Interviewer: What surface does this nanobody cover on its target, a DUF86 domain-containing protein from a Thermoprotei archaeon?

Target sequence: MGVLTSLAGSVEENVKGLEKLLETRGVEGVFTDFIAYNAALHMLQTCVQALIDMAFRVLSSLGEKPPDSYGEAAEALFRLGVLCRESRDKLKSMIGFRNILIHRYLELDHELLREILADKKFRDALKIAKEILEYAYQNGIDP

Starting nanobody: EVQLVESGGGVVQPGGSLRLSCVASRIIRNLDYAAWYRQTPGNQRDWLATILIAGWAAYADSVKGRFTVSRDNAKNTVYLQMNSLRPEDTALYYCRDLERDYWGQGTLVTVSS

Modelled complex:
């Protein structure tokens, strides 16, 4: 099993974990339980990091210069035809969310997380991972 | 060098509407992660709304249902549509680039009879 497949498996595992958490607790239950809140944040960040790692792996395999930022990695995947425009924008939004959390904007972090959970935006990580894997398969990329 | 410019502020009666614009200079290239804040005299800036490049948006409880943030990526512009305005919405409204931590100069909104 290649590295990209393992990373995509991590995305799937954490998306399923988030869905189970929401099924058990509901969105409000996550925000009223310290353990559930931190579990949700961890699973979301793990999904985002796995996608970033997949992006860098593909770009490296194509001989691309290392991007200056995670957002530029998403742009490069779009430019090279790995991701469609919608998936590029969604990946950049996930990266933006991760970066916003690091800065601890408190109320903003809370409300943005609520939106991500309520609308299940984290499911987009599966589509992005699939697009990257399909490209890698078609182009002989998967060490 | 001006990097973010807010516009659209003015005087409006209670119950009225305004649309604010935030235009990023071409130097910024992409305003991927933007937020709106407001400030009353003697207070810190209060977060109101955030919009990410894919259109993901979040709102402070104080403005949910009344304010809508949107974007036009071709114009590198973010909007704040403010409906059902109340006197307590009177403030200086700021646009912020969350990636680069840039602020605009602000646009004044006054809600009064």
């Amino acid at each position: 099993m290649g590295v990209l497949t393992s990373l995509a498996g991590s995305v799937e595992e954490n998306v399923k974990g988030l869905e189970k958490l929401l099924e058990t607790r509901g969105v409000e239950g996550v925000f009223t339980d310290f353990i559930a809140y931190n579990a949700a944040l961890h699973m979301l960040q793990t999904c985002v990091q796995a996608l970033i790692d997949m992006a860098f792996r593909v770009l490296s395999s194509l001989g691309e210069k290392p991007p200056d930022s995670y957002g530029e990695a998403a742009e490069a995947l779009f430019r090279l035809g790995v991701l469609c425009r919608e998936s590029r924008d969604k990946l950049k939004s996930m990266i933006g969310f991760r970066n916003i959390l690091i800065h601890r904007y408190l109320e903003l972090d809370h409300e943005l997380l609520r939106e991500i959970l309520a609308d299940k935006k984290f499911r987009d990580a599966l589509k992005i991972a699939k697009e990257i894997l399909e490209y890698a398969y078609q182009n002989g990329i998967d060490p | 060098e001006v990097q973010l410019v807010e516009s659209g502020g003015g005087v409006v009666q209670p119950g009225g509407s305004l649309r604010l614009s935030c235009v990023a200079s071409r130097i910024i290239r992409n305003l991927d992660y933007a937020a709106w804040y407001r400030q009353t005299p003697g207070n810190q800036r209060d977060w109101l709304a955030t919009i990410l490049i894919a259109g993901w948006a979040a709102y402070a409880d104080s403005v949910k249902g009344r304010f809508t943030v949107s974007r036009d990526n071709a114009k590198n512009t973010v909007y704040l549509q403010m409906n059902s305005l109340r006197p307590e919405d009177t403030a200086l409204y700021y646009c912020r680039d969350l990636e680069r931590d840039y602020w605009g100069q602000g646009t004044l909104v006054t809600v009064s009879s």

Designer: A mostly helical patch, where the target's Leu108 and Leu112 lie among charged residues such as Asp89, Lys92 and Glu111. Numbering runs sequentially along each chain, without an antibody scheme. All structures and binding effects here are computed, and only experiments could confirm them.

Interviewer: With the starting design as our template, what does I53T+A54E+W56K do in CDR2?

Designer: It is predicted to bind far more weakly. In the template, Ile53 and Ala54 rest against the target's Asp89, while Trp56 covers Ser93, Met94, Ile116 and Lys121. The mutant has no reliable placement. Glutamate near Asp89 and lysine near Lys121 may both meet repulsion.

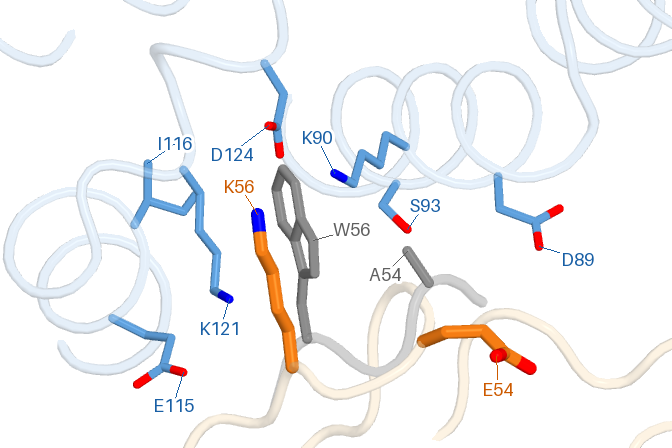
W56K and A54E overlaid on the template's pose near target Asp89, Ser93 and Lys121, with old side chains gray, new ones orange and target residues blue. Each close-up shows one of several predicted models, with close polar atoms joined by dashes; only those that persist from model to model count as bonds in the text.

Interviewer: And Y33L+T50Y+I53T?

Designer: That scores below the template. Tyr33 in CDR1 hydrogen-bonds to the backbone of the target's Lys92, Thr50 touches Leu108, and Ile53 meets Asp89 and Lys92. The new pose is uncertain, but leucine lacks tyrosine's hydroxyl, and a ring at 50 may be too bulky.

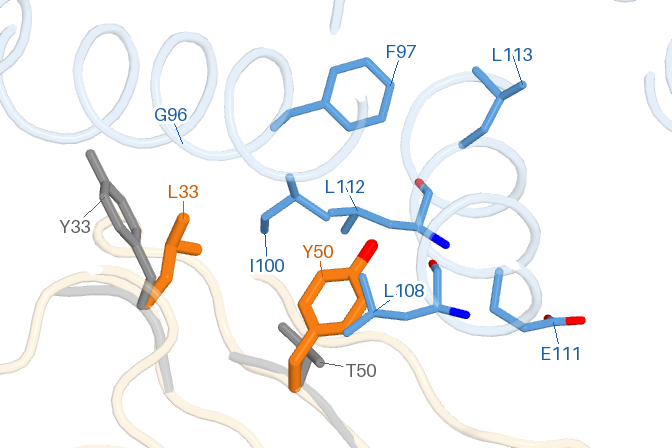
Y33L and T50Y overlaid on the template's pose near target Gly96, Ile100 and Leu108.

Interviewer: What about Y33N+A58G?

Designer: It is predicted to diminish binding sharply, with no dependable pose. Asparagine probably cannot replace Tyr33's ring against the target's Lys92 and Gly96, and glycine removes the methyl that Ala58 sets against Glu111 and Leu112.

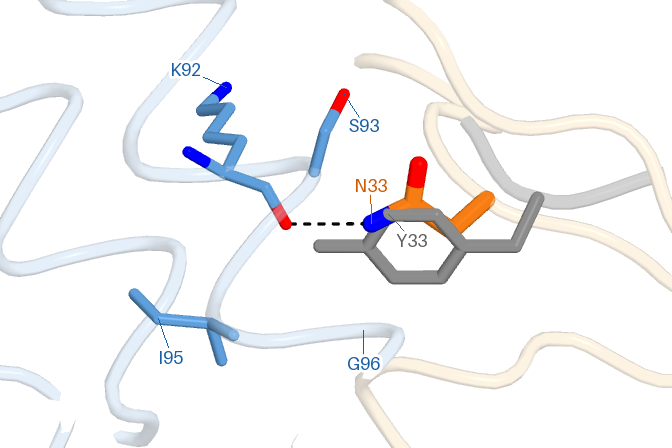
Y33N beside target Lys92, Ser93 and Gly96.

Interviewer: How does R29P+N30S in CDR1 fare?

Designer: It is predicted to bind far more tightly and becomes the template. Neither position touches the target consistently, before or after, although the framework's Asp61 gains a backbone hydrogen bond with the target's Glu107. The contacts hardly explain so large a gain. Proline might stiffen the loop, but its effect cannot be separated from serine's.

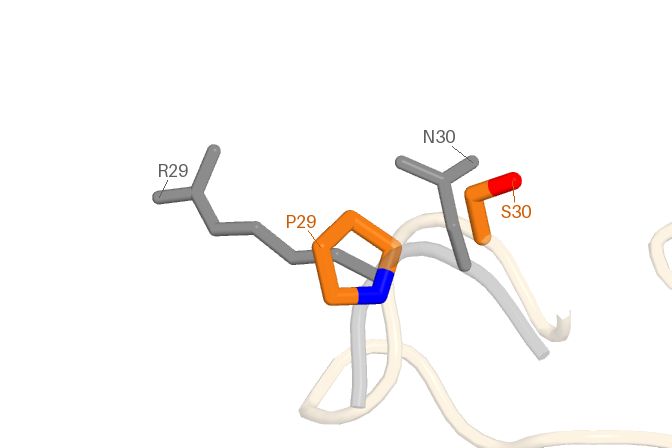
R29P and N30S, with no target residue near enough to draw.

Interviewer: What happens with W56V+A58N on that template?

Designer: The mutant scores far below it and cannot be placed with confidence. Valine is probably too short to span the target from Ser93 to Lys121 as Trp56 does. Asparagine also brings a larger, polar group to Ala58's spot beside Leu112.

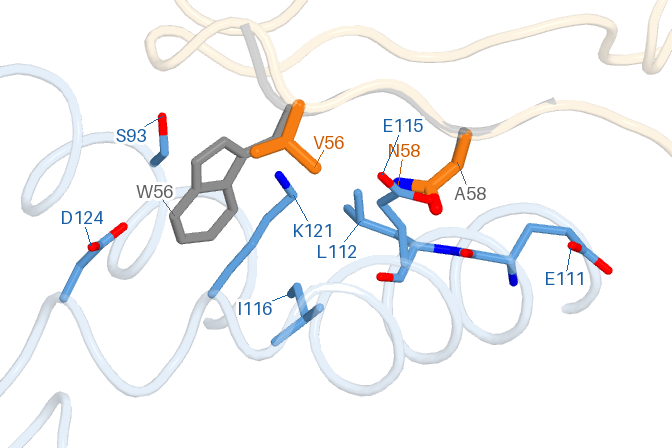
W56V and A58N overlaid on the template's pose near target Ser93, Leu112 and Lys121.

Interviewer: And D32K+R96M, in CDR1 and CDR3?

Designer: That pair is predicted to be very harmful. The nanobody adopts a different pose, losing Asp32's salt bridge to the target's Lys92 and Arg96's contact with Tyr105. Neither replacement finds a lasting partner. Putting a positive charge opposite Lys92 is a plausible cause, though it is not isolated here.

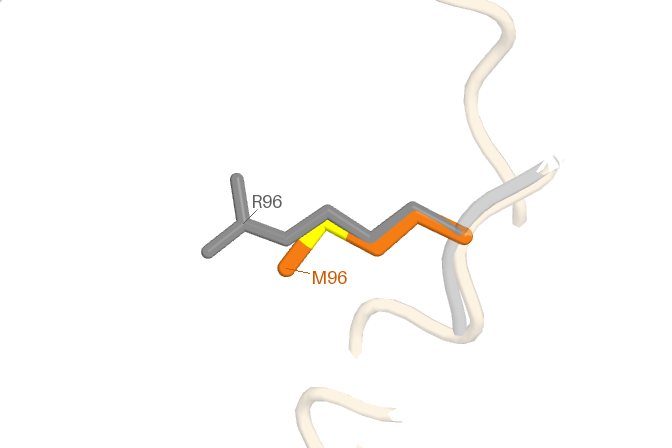
R96M with the old binder overlaid on the new pose, and no target residue near enough to draw.

Interviewer: What does I53S+W56Y give?

Designer: Much weaker predicted binding, and an unresolved pose. Serine offers little to replace Ile53 against the target's Asp89 and Lys92. Tyrosine keeps position 56 aromatic, but its smaller ring may cover less of the surface around Met94.

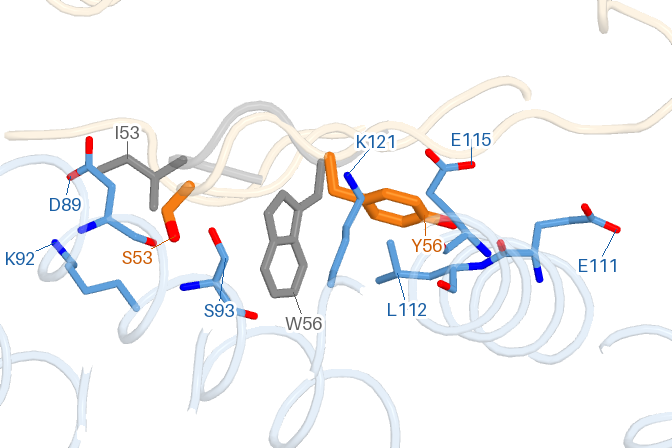
W56Y and I53S overlaid on the template's pose near target Asp89, Lys92, Ser93 and Lys121.

Interviewer: How about A54P+A57I?

Designer: It scores far below the template. Ala54 fits against the target's Asp89 and Lys90 and makes a backbone hydrogen bond to Ser93, while Ala57 only grazes Glu115. No trustworthy pose emerges. Proline restricts the backbone and lacks an amide hydrogen, so it could disrupt that bond.

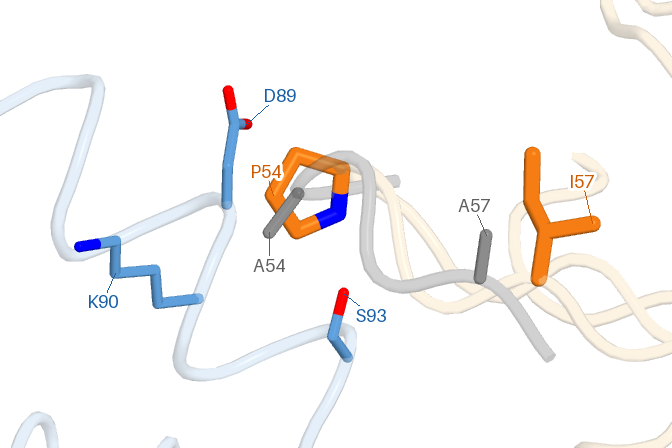
A54P and A57I, shown with target Asp89, Lys90 and Ser93.

Interviewer: What of T50I+L52I+A58V?

Designer: These changes are predicted to diminish binding greatly. Thr50 meets the target's Leu108, Leu52 lies against Ser93 and Leu112, and Ala58 touches Glu111 and Leu112. The mutant's placement is doubtful. All the replacements are hydrophobic, so I suspect shape: branching next to the backbone at 52 and 58 may fit poorly.

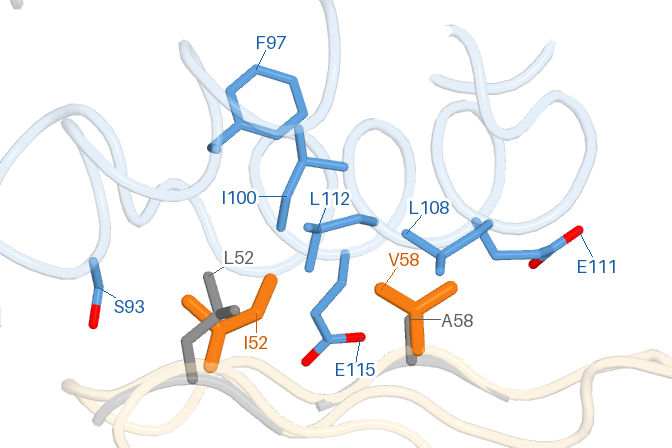
L52I and A58V overlaid on the template's pose near target Ser93, Glu111 and Leu112.

Interviewer: And D32P+Y33S+A58Y?

Designer: It is predicted to bind much more weakly, without a credible pose. The CDR1 changes remove both the acid and the ring that hold the target's Lys92. Tyrosine at 58 may also crowd Glu111 and Leu112.

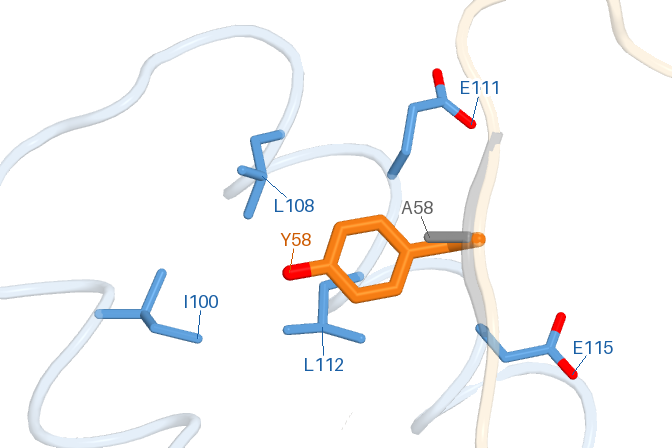
A58Y overlaid on the template's pose near target Leu108, Glu111 and Leu112.

Interviewer: Where does L52K+A54V+R96K land?

Designer: Far below the template, with its position on the target uncertain. Lysine at 52 could bury a charge where leucine meets the target's Leu112, and valine may overfill Ala54's space by Asp89 and Lys90. Lys96 keeps the charge of Arg96, which touches Tyr105, but its effect is unknown.

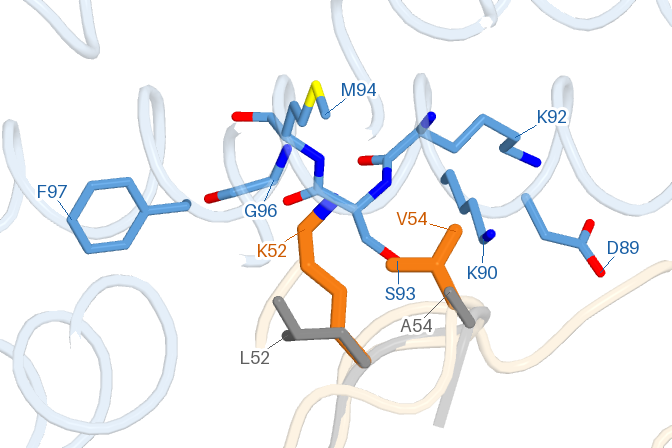
L52K and A54V overlaid on the template's pose near target Asp89, Lys90, Ser93 and Phe97.

Interviewer: What about D32N+L52I+I53V?

Designer: Although each is conservative, together they are predicted to be very harmful, and no pose is convincing. Asparagine cannot form Asp32's salt bridge with the target's Lys92. Isoleucine reshapes the side chain facing Ser93 and Leu112, and valine shortens the one facing Asp89. Modest losses may add up.

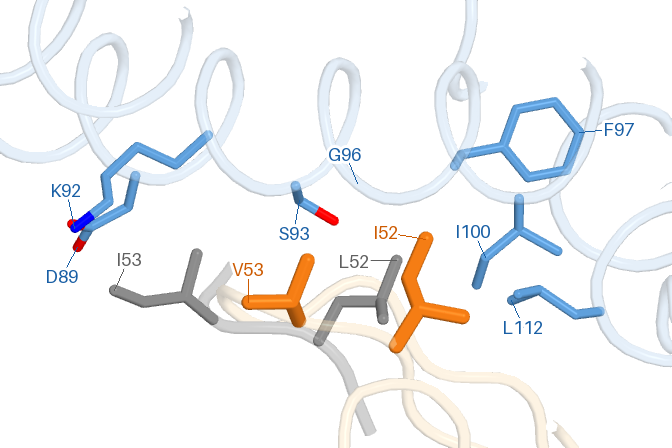
L52I and I53V near target Asp89, Lys92, Ser93 and Leu112.

Interviewer: How does L52H+A58G do?

Designer: It scores far below the template, and the nanobody is modelled in another pose. Instead of meeting the target's Ser93 and Leu112, His52 touches Phe56 and hydrogen-bonds to Tyr70, while Gly58 just brushes Pro66. A polar ring and a missing methyl may both suit the original site poorly.

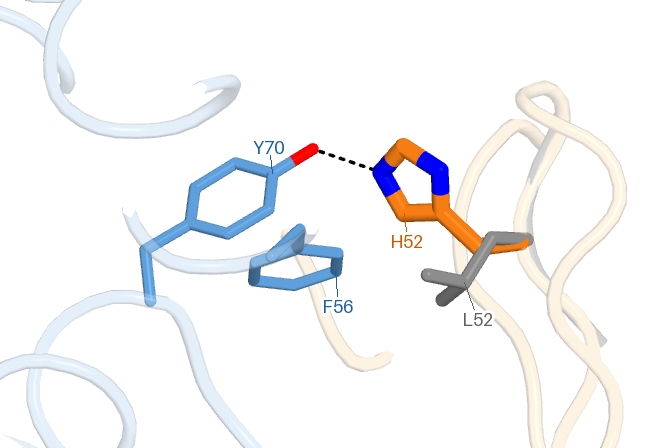
L52H with the old binder overlaid on the new pose, beside target Phe56 and Tyr70.

Interviewer: And L52F+Y59H+R96M?

Designer: That is predicted to boost binding, and it becomes the template. Phe52 keeps leucine's contacts with the target's Ser93 and Leu112 and also reaches Gly96, Phe97 and Ile100. The binder's Tyr33 leaves Lys92 to hydrogen-bond with Asn99 and touch Ile100, Asp32 now lies against Lys92, and Trp56 loses Ile116. His59 only skims Glu111, as tyrosine did, and Met96 gives up the Tyr105 contact.

A nonpolar ring filling a hydrophobic patch is the likeliest explanation, though no mutant tests Phe52 alone. Since Met96 is tolerated here, the earlier D32K+R96M loss more probably reflects the charge reversal.

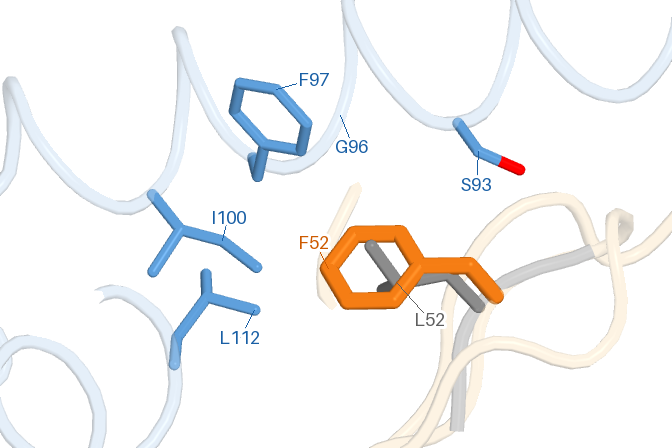
L52F among target Ser93, Gly96, Phe97, Ile100 and Leu112.

Interviewer: What does I53Q+A58N do to this template?

Designer: It is predicted to bind far more weakly, and the pose shifts. Gln53 keeps Ile53's contacts with the target's Asp89 and Lys92 and adds a backbone hydrogen bond to Ser93. Asn58 trades Ala58's Glu111 contact for Asp109, Leu112 and a hydrogen bond to Glu107's backbone. The binder's Tyr37 gains hydrogen bonds to Arg104 and Glu107, but Trp47 loses Leu108 and Glu111, and Trp56 loses Lys90. The new polar bonds apparently do not repay the lost tryptophan packing.

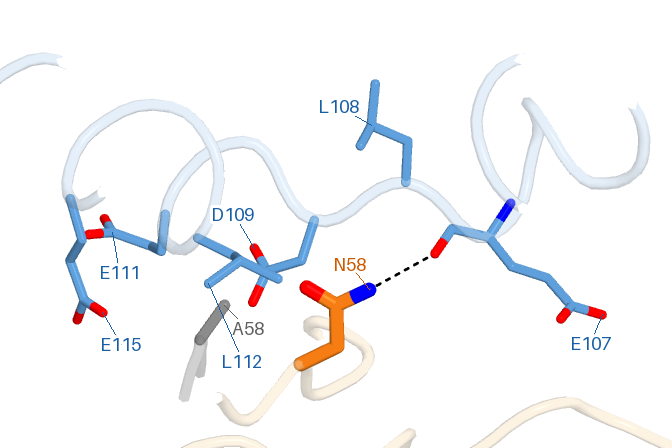
A58N near target Glu107, Asp109, Glu111 and Leu112.

Interviewer: Which design is best overall?

Designer: The one carrying R29P+N30S+L52F+Y59H+R96M. It is predicted to bind far more tightly than the start, with a confidently modelled interface.

Final nanobody: EVQLVESGGGVVQPGGSLRLSCVASRIIPSLDYAAWYRQTPGNQRDWLATIFIAGWAAHADSVKGRFTVSRDNAKNTVYLQMNSLRPEDTALYYCMDLERDYWGQGTLVTVSS

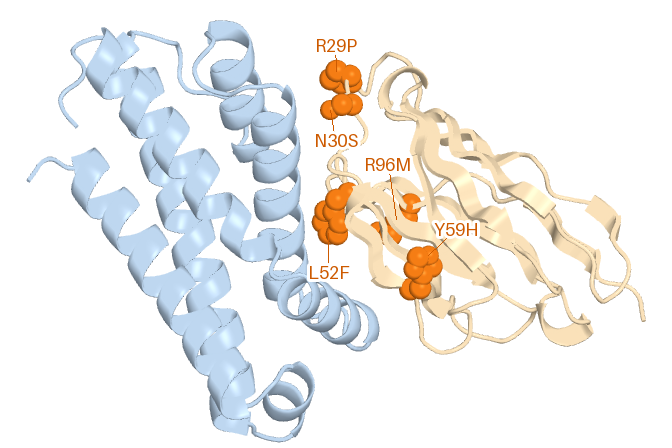
The final complex, with the target pale blue, the binder pale orange and side chains that differ from the start as orange spheres.

Interviewer: So what does this target want from a binder?

Designer: The predictions favor a nonpolar CDR2 core: Phe52 against the target's Phe97, Ile100 and Leu112, Trp56 over Met94 and Lys121, Ile53 by Asp89, and small alanines at 54 and 58. In CDR1 they favor an acid at 32 for the target's Lys92, an aromatic hydrogen-bonder at 33 for Asn99 and Ile100, and the Pro29 and Ser30 pair away from the surface. The binder's Trp47 on Leu108, Lys64 paired with Glu111 and Leu98 on Ile100 complete the modelled grip, though none is varied here.

They disfavor removing the charge at 32, shrinking the rings at 33 or 56, putting polar or beta-branched residues at 52, and replacing Ile53 or either alanine. Because every mutant combines changes, these preferences remain inferences about the individual positions.